Side-chain requirements of an antibody Fv directed at a bacterial sulfite reductase

A surface that mixes aromatic rings, exposed backbone and charges of both signs poses a difficult chemical problem: a binder must displace water from the nonpolar parts while compensating the polar groups it buries. The site examined here, on a bacterial sulfite reductase, was of this kind. All structures and binding effects described were computed, and none was measured.

Target sequence: MAKTVEEIADAMFNMVKDAMGQKKLKPMDLTKAMISLYGEEGVDKKMCKGAIKNLVDSGRLVYTYFGGSFLEIPHREGAAND

Starting Fv: VH: QVQLQESGPGLVKPSETLSLTCTVSGFSITNAYLHWVRQAPGKGLEWLGVIIGGGSTDYNTPFTSRLTISVDTSKNQFSLKLSSVTAADTAVYYCARVSRNGNLHWGQGTLVTVSS VL: EIVLTQSPDFQSVTPKEKVTITCRASQSVDFFLHWYQQKPDQSPKLLIKHASKLESGIPSRFSGSGSGTDFTLTINSLEAEDAATYYCQQDDDSPVTFGQGTKLEIK

Here is the predicted structure of the unmutated complex.
Amino acid sequence: MAKTVEEIADAMFNMVKDAMGQKKLKPMDLTKAMISLYGEEGVDKKMCKGAIKNLVDSGRLVYTYFGGSFLEIPHREGAAND
Amino acid sequence: QVQLQESGPGLVKPSETLSLTCTVSGFSITNAYLHWVRQAPGKGLEWLGVIIGGGSTDYNTPFTSRLTISVDTSKNQFSLKLSSVTAADTAVYYCARVSRNGNLHWGQGTLVTVSS
Amino acid sequence: EIVLTQSPDFQSVTPKEKVTITCRASQSVDFFLHWYQQKPDQSPKLLIKHASKLESGIPSRFSGSGSGTDFTLTINSLEAEDAATYYCQQDDDSPVTFGQGTKLEIK
Repeated sequence: MAKTVEEIADAMFNMVKDAMGQKKLKPMDLTKAMISLYGEEGVDKKMCKGAIKNLVDSGRLVYTYFGGSFLEIPHREGAAND
Repeated sequence: QVQLQESGPGLVKPSETLSLTCTVSGFSITNAYLHWVRQAPGKGLEWLGVIIGGGSTDYNTPFTSRLTISVDTSKNQFSLKLSSVTAADTAVYYCARVSRNGNLHWGQGTLVTVSS
Repeated sequence: EIVLTQSPDFQSVTPKEKVTITCRASQSVDFFLHWYQQKPDQSPKLLIKHASKLESGIPSRFSGSGSGTDFTLTINSLEAEDAATYYCQQDDDSPVTFGQGTKLEIK
């Protein structure tokens, strides 16, 4: 039974949430994890790229820079952070 | 509205320390990525470094021995110090911030001339 | 350090024409490539982020494409106000680097 792009996106979101404040996760980190967990269920790099795109386009995740670009949950506090 | 304003001396003598402050209004700097970028007259853009509002920094390699970026959250300011300057450090210096939502704002820039 | 090489360094163009500027990275930057416009005595202005995402408030005549090492900024119908210097910038890896710039002038 194949995973959907939406299911992969939710799993990636939870990875980022669990890593907040401890570890910076790049797109390749998320991709490798999903393929390791779900590759036998047909999850490939194309699906993972689509899932990350959905997360960013929807505003669930945002790219930030520190030593390279990584994904984090947007700061929802105050207009000062936009 | 978010605004950034660079301030500091426009003239610095060789071998001395260049010191600039970026004053930010319209947001708290504690949750932002705060950058310095410079541009020598007639030349391209050169990234100097970034500081997170909590104090962690990442500096461009040629500057690691001379550059300090710091924050003062009580004044909502962040600063640049570049030691042992030469004429090659003459440039317009820009501060910029990227919010954790990915929004970018630049200061207007300030020219610093290194000359005797 | 990732070197970004833009082409051309300079281009003189007629209004309404299509303009293409390229940026080549010395190693893959995935899609972490951004385009800026800078007019004399002004701060850089972000046009395109992450290779192809048009920044809010930027006219739709601007577009970006590419991934990995080869990127393109396109202006589909040049306006006089587009005369400026254009820079690509990567933030895939430290340090953040900029291309050397492409100056566009109006014929």

Binder residues carry the prefix HC (heavy chain) or LC (light chain), and unprefixed residues belong to the target. Numbering runs sequentially along each chain rather than by an antibody scheme. The site comprised strands at Val62 to Tyr65 and at Ser69, Phe70 and Glu72, the connecting loop from Phe66 to Gly68, and flanking residues including Lys24, Lys26, His75 and Glu77. Each variant was made from, and compared with, the best design so far, termed the incumbent.

1. In HC I52D/LC D91V, the CDR-H2 isoleucine being replaced had no persistent target contact, while the CDR-L3 aspartate lay against Tyr65 and hydrogen-bonded through its backbone to Ser69. The variant scored far above the starting design and became the incumbent. HC Asp52 formed a salt bridge with Lys24 and contacted Phe66, and LC Val91 kept the aspartate's contacts. Both charge pairing and a nonpolar neighbour for Tyr65 plausibly contributed, although their effects were not separated.

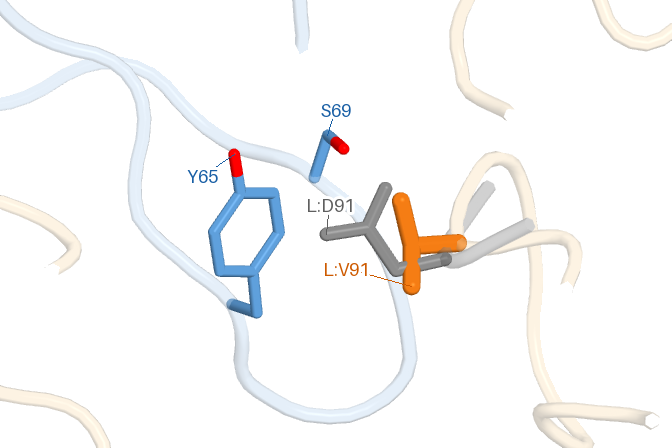
LC D91V beside Tyr65 and Ser69, with the old side chain gray, the new one orange and target residues blue. Only one of the repeated predictions is pictured each time, with dashes for its possible hydrogen bonds; the text follows the consensus of the predictions, so the two can differ.

2. HC N31Y/N101K replaced two asparagines that touched His75; HC Asn101 also bonded to its backbone and contacted Asp82. The modelled interaction got weaker. HC Tyr31 still met His75, and HC Lys101 lay along Pro74 to Glu77 without the backbone hydrogen bond. Broader contact apparently did not replace a directed polar interaction.

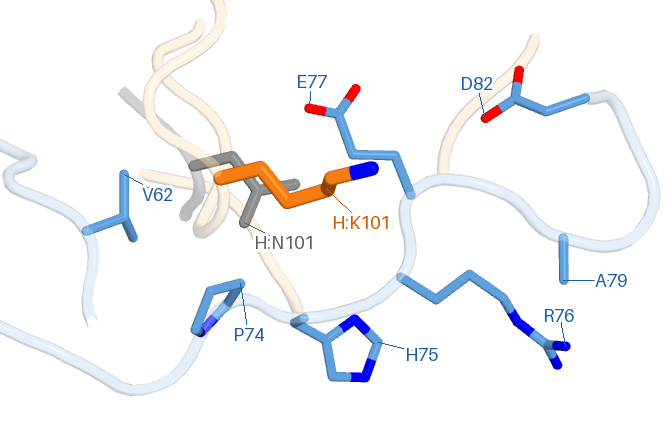
HC N101K with target residues including Pro74, His75, Arg76 and Glu77.

3. HC S99V/LC D30I altered a CDR-H3 serine whose backbone bonded to Thr64 and a CDR-L1 aspartate that grazed Lys49. The pair was expected to hurt binding greatly. Neither new residue held a lasting contact, the pose shifted, and HC His35 lost its hydrogen bond to the Tyr65 backbone. A branched side chain may have distorted CDR-H3, though either mutation could have been responsible.

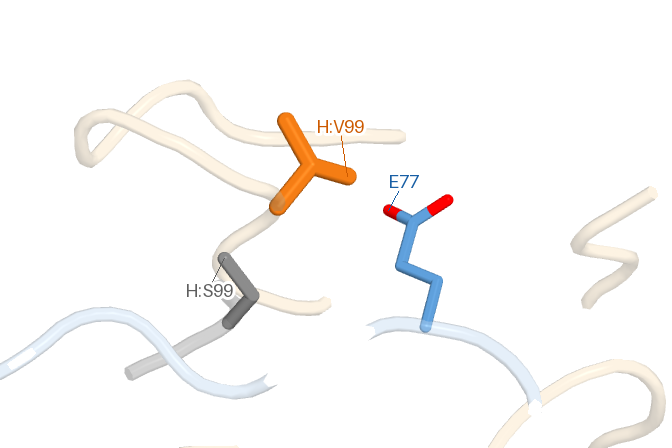
HC S99V near Glu77, with the incumbent superposed on the variant's pose.

4. Before HC R97N/LC D93F, the arginine hydrogen-bonded to the Asn81 backbone, and the aspartate lay at the edge of Lys26, Gly67 and Gly68. This variant scored far below the incumbent. HC Asn97 made no regular contact, LC Phe93 only brushed Tyr65, and the bond from HC Ser99 to Thr64 disappeared, suggesting a wider disturbance of CDR-H3.

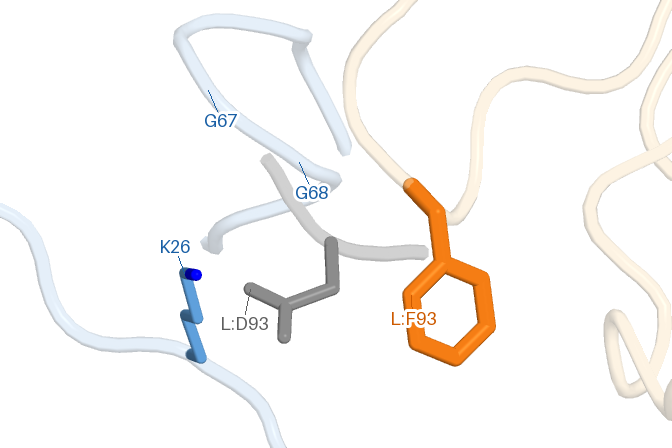
LC D93F with Lys26, Gly67 and Gly68.

5. HC D58L/LC D30E exchanged two aspartates, the first resting on Phe66 and the second marginally touching Lys49. Predicted binding was essentially unchanged, and the incumbent was retained. HC Leu58 still met Phe66, whereas LC Glu30 found no stable partner. A new salt bridge between LC Asp93 and Lys26 may have offset the loss of hydrogen bonds to Tyr65.

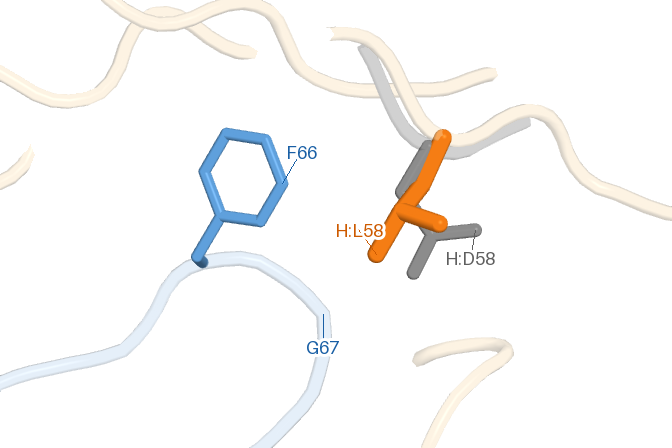
HC D58L beside Phe66 and Gly67.

6. HC V50W/LC K49Y placed aromatic rings at a CDR-H2 valine adjoining Phe66 and a framework lysine that scarcely reached Tyr65. The modelled interaction became much weaker. LC Tyr49 settled against Tyr65, but HC Trp50 only skimmed Lys24, Gly67 and Phe70 in a displaced pose, and HC Tyr33 lost Phe66. The indole was probably too large for the space beside the target loop.

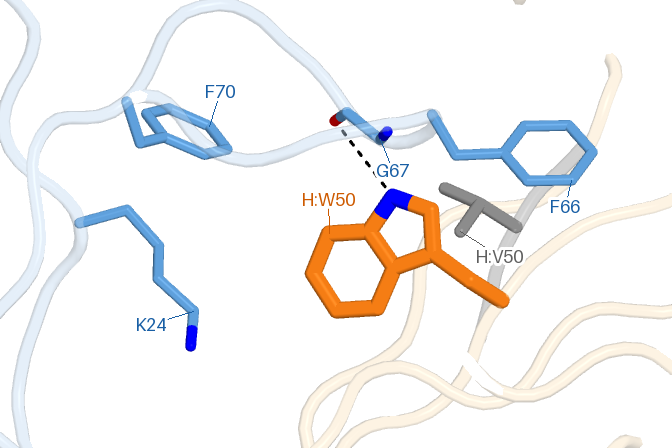
HC V50W among Lys24, Phe66, Gly67 and Phe70.

7. Within CDR-H3, HC V98Y/G102N enlarged a valine that contacted Tyr65 and a glycine lying lightly along Tyr63 to Tyr65. The variant scored below the incumbent. Both new residues met Tyr65, but HC Ser99 lost its bond to Thr64 and HC Arg100 its packing against Glu72. The added bulk may have pushed the loop away from the strands.

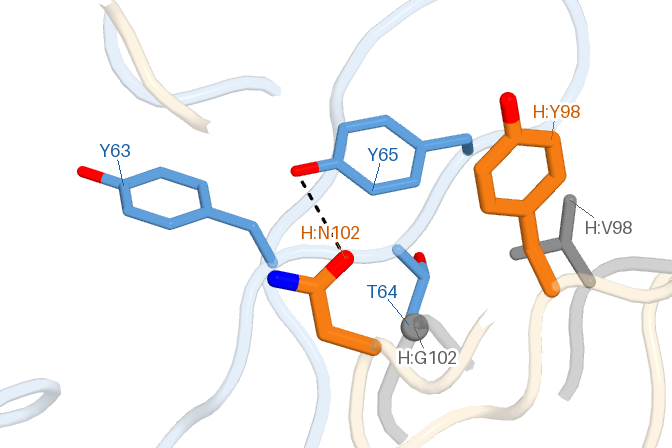
HC V98Y/G102N alongside Tyr63, Thr64 and Tyr65.

8. HC S56G/D58E changed two CDR-H2 neighbours of Phe66, the serine touching it faintly and the aspartate more fully. The variant scored about level with the incumbent and was not carried forward. Both positions kept their relationship to Phe66, and HC Arg97 gained a salt bridge with Asp82. This edge of CDR-H2 appeared tolerant of substitution.

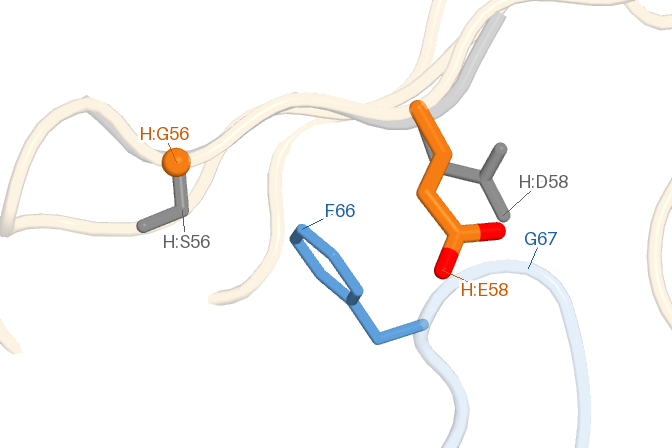
HC S56G/D58E with Phe66 and Gly67.

9. HC S99H/R100S removed the serine bonded to Thr64 together with an arginine that paired with Glu72 and leaned on His75. A large loss of affinity was predicted. HC His99 contacted His75 and Glu77 instead of Thr64, and HC Ser100 kept its neighbours but could form no salt bridge. HC Asn101 also lost its hold on His75, so the cost probably reflected the disruption of a connected polar network.

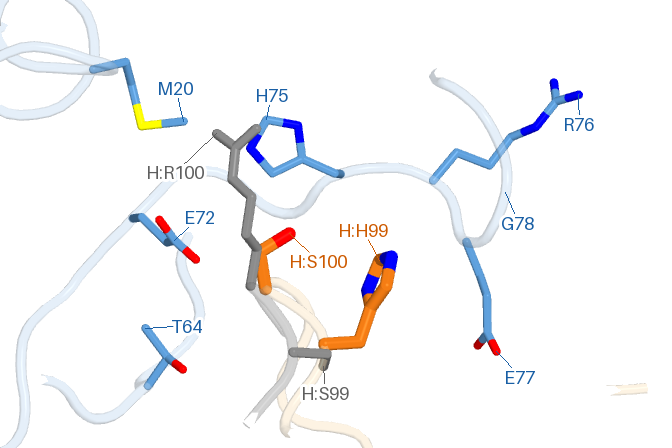
HC S99H/R100S with target residues including Thr64, Glu72, His75 and Glu77.

10. LC F32L/V91S replaced a CDR-L1 phenylalanine that spanned Pro27, Tyr63 and Ser69, and the valine beside Tyr65. It scored far below the incumbent. LC Leu32 reached only Tyr63, while LC Ser91 kept the backbone bonds to Ser69 but lost Tyr65. Reduced nonpolar coverage was the likely cause.

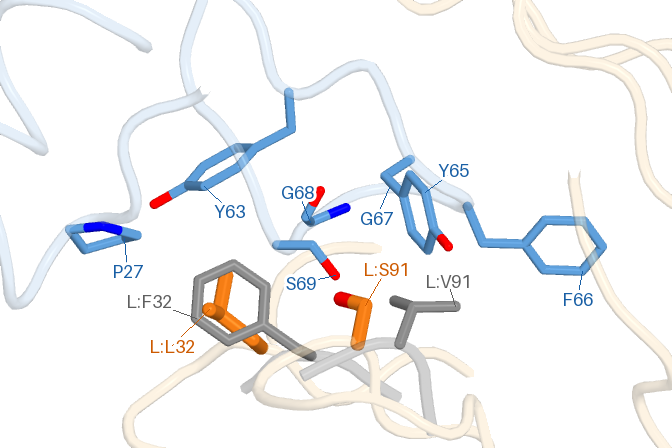
LC F32L/V91S with target residues including Pro27, Tyr63, Tyr65 and Ser69.

11. In LC F31V/V91L, a phenylalanine lying against Tyr63 was made smaller and the valine next to Tyr65 larger. The combination was expected to hurt binding. LC Val31 lost contact with the target, whereas LC Leu91 preserved the interactions with Tyr65 and Ser69. The missing aromatic contact offered the simplest explanation, although a poorer fit of leucine could not be excluded.

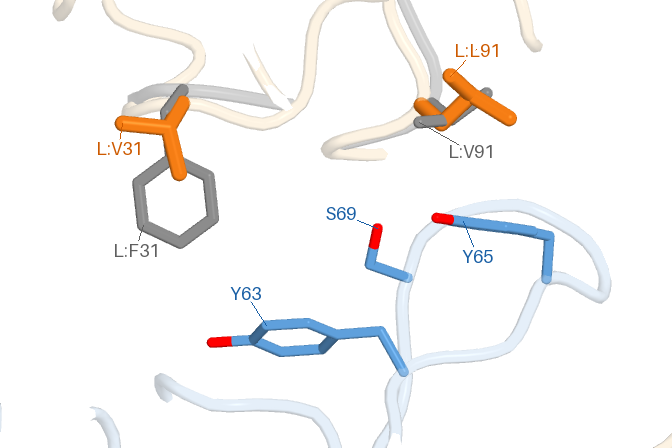
LC F31V/V91L beside Tyr63, Tyr65 and Ser69.

12. HC Y33R/I51L involved a CDR-H1 tyrosine that contacted Lys24, Thr64, Phe66 and Phe70 and hydrogen-bonded to Glu72, plus an isoleucine at the fringe of Phe66. The modelled interaction weakened sharply. HC Arg33 paired with Glu72, bonded to Thr64 and retained Phe66, and HC Leu51 remained peripheral. However, packing against Lys24 and Phe70 was lost, as was the salt bridge from HC Asp52 to Lys24. A cation seemed a poor substitute for a ring so near a target lysine.

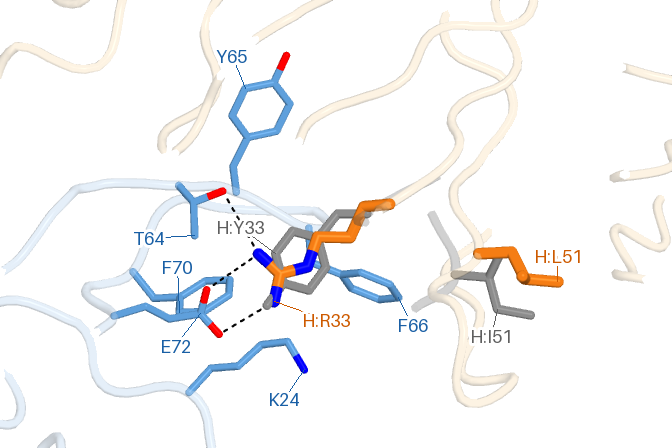
HC Y33R/I51L with Lys24, Thr64, Tyr65, Phe66, Phe70 and Glu72.

13. HC N31S/D52L substituted the asparagine beside His75 and the aspartate that engaged Lys24 and Phe66. The variant scored far below the incumbent. Its placement on the target was too uncertain for contacts to be assigned. Leucine could not have paired with Lys24, but that explanation rested on chemistry alone.

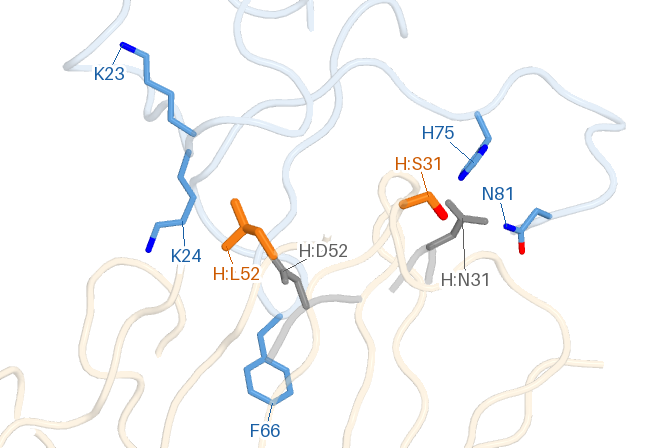
HC N31S/D52L with target residues including Lys24, Phe66 and His75.

14. HC Y33P/LC S94D changed the tyrosine that spanned Lys24, Phe66 and the strands, along with a CDR-L3 serine joined backbone to backbone with Gly67. These mutations were expected to hurt severely. No reliable binding geometry emerged, leaving the cause unresolved. Proline lacks both an aromatic ring and a backbone NH, and may have compromised packing and loop shape together.

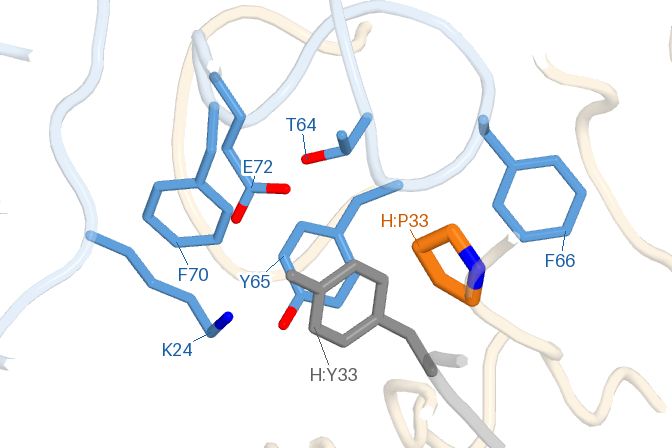
HC Y33P with target residues including Lys24, Phe66, Phe70 and Glu72.

15. HC N103R/LC S94L replaced an asparagine bonded to the Asp82 backbone and the serine bonded to Gly67. The modelled interaction was far weaker. HC Arg103 formed a salt bridge with Asp82, but LC Leu94 met Tyr65 instead of Gly67, and the Fv moved, separating HC Tyr33 from Phe66 and Phe70. One or both larger side chains were probably incompatible with the earlier fit.

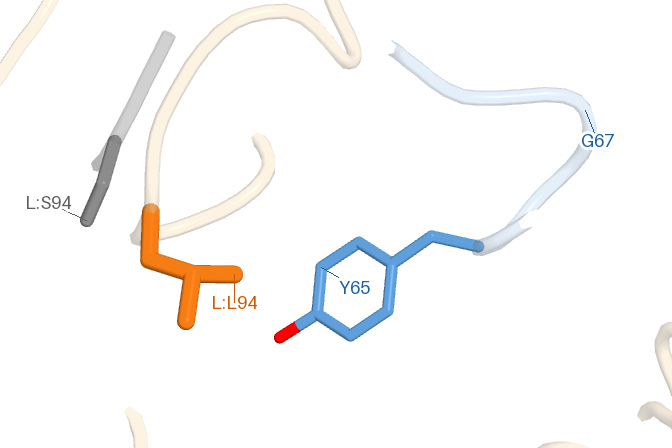
LC S94L near Tyr65 and Gly67.

16. HC D58E/L104I lengthened the aspartate on Phe66 and altered a CDR-H3 leucine with no consistent target contact. The variant scored above the incumbent and replaced it. HC Glu58 stayed on Phe66, HC Ile104 reached Tyr65, and LC Asp93 paired with Lys26. Since HC D58E had brought no net gain in variant 8, the isoleucine's packing was the likelier contributor, although it was never tested alone.

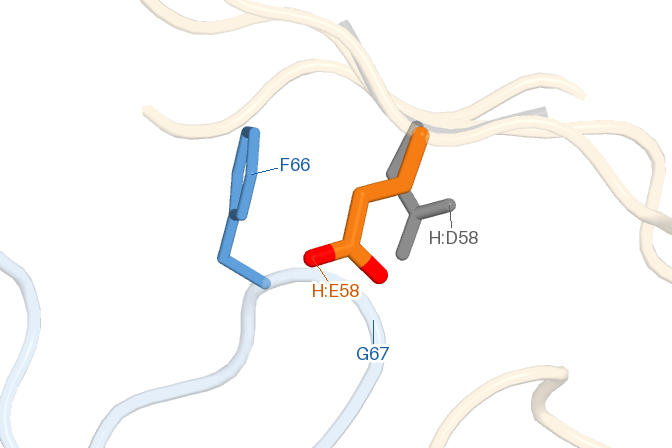
HC D58E beside Phe66 and Gly67.

17. HC R97K/G102P changed an arginine that lacked a regular target partner in the new incumbent and a glycine whose backbone now bonded to Thr64. Predicted binding fell steeply. HC Lys97 only grazed Ala80 and Asp82, HC Pro102 lay against Tyr65, and the pose changed, with HC positions 99 and 102 both losing their bonds to Thr64. As with asparagine in variant 7, the loop may have been unable to accommodate more than glycine.

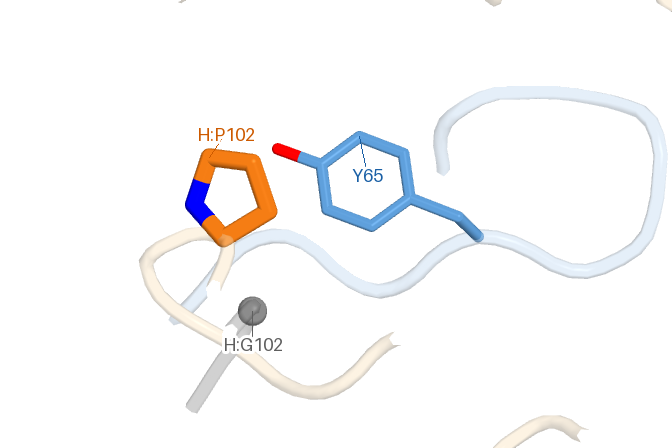
HC G102P near Tyr65, with the incumbent superposed on the variant's pose.

18. HC E58Q/N101D neutralised the glutamate on Phe66 and put a charge in place of the asparagine that bonded to the His75 backbone and contacted Glu77. The result scored far below the incumbent. HC Gln58 kept Phe66, but HC Asp101 lost the hydrogen bond and sat close to Glu77. Repulsion between carboxylates and the absence of a side-chain donor were the probable causes.

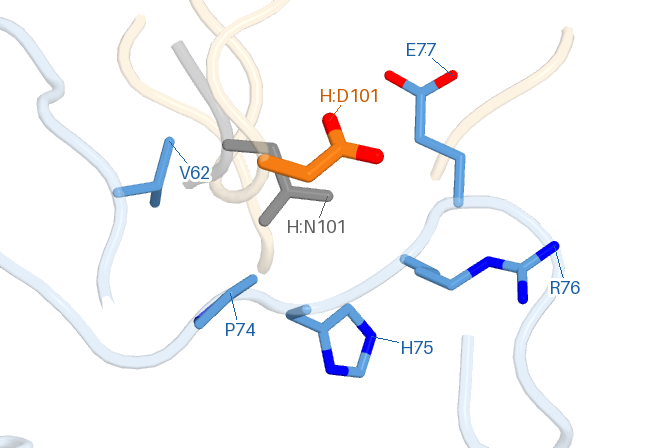
HC N101D with Val62, Pro74, His75, Arg76 and Glu77.

The best design overall was variant 16, which carried HC I52D/D58E/L104I and LC D91V. It scored far above the starting Fv, and its interface was predicted with confidence.

Final Fv: VH: QVQLQESGPGLVKPSETLSLTCTVSGFSITNAYLHWVRQAPGKGLEWLGVIDGGGSTEYNTPFTSRLTISVDTSKNQFSLKLSSVTAADTAVYYCARVSRNGNIHWGQGTLVTVSS VL: EIVLTQSPDFQSVTPKEKVTITCRASQSVDFFLHWYQQKPDQSPKLLIKHASKLESGIPSRFSGSGSGTDFTLTINSLEAEDAATYYCQQVDDSPVTFGQGTKLEIK

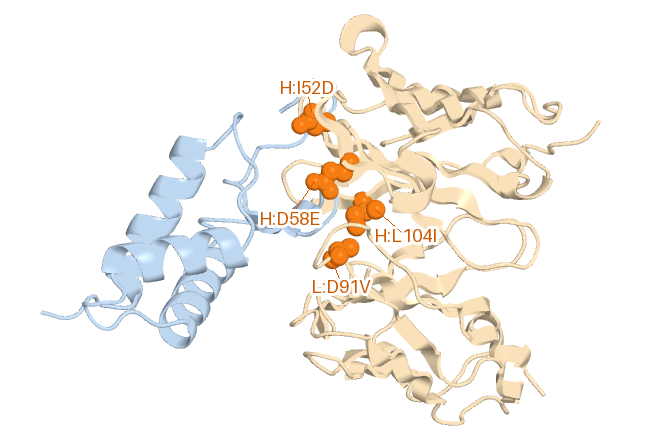
The final complex, with the target pale blue, the binder pale orange and side chains that differ from the start as orange spheres.

Because mutations were paired, preferences at single positions remained inferences. The predictions favoured close nonpolar coverage of the target's aromatic residues: phenylalanines at LC 31 and 32 over Tyr63, compact aliphatic side chains at LC 91, HC 98 and HC 104 around Tyr65, and HC Tyr33 with HC Val50 at Phe66. Around this core they favoured complementary charges, chiefly HC Asp52 opposite Lys24 and HC Arg100 opposite Glu72, and a neutral amide at HC 101 for the His75 backbone. Small residues were preferred at HC 99, HC 102 and LC 94, where the binder's backbone bonded to Thr64 or Gly67, whereas HC 56 and 58 appeared more permissive.

The changes to avoid, on these predictions, were extra bulk at HC 50 or at those small residues, loss of the aromatic rings or principal salt bridges, a cation at HC 33, and either charge at HC 101. A new contact seldom compensated for disturbing the packing and backbone hydrogen bonds along Tyr63 to Ser69.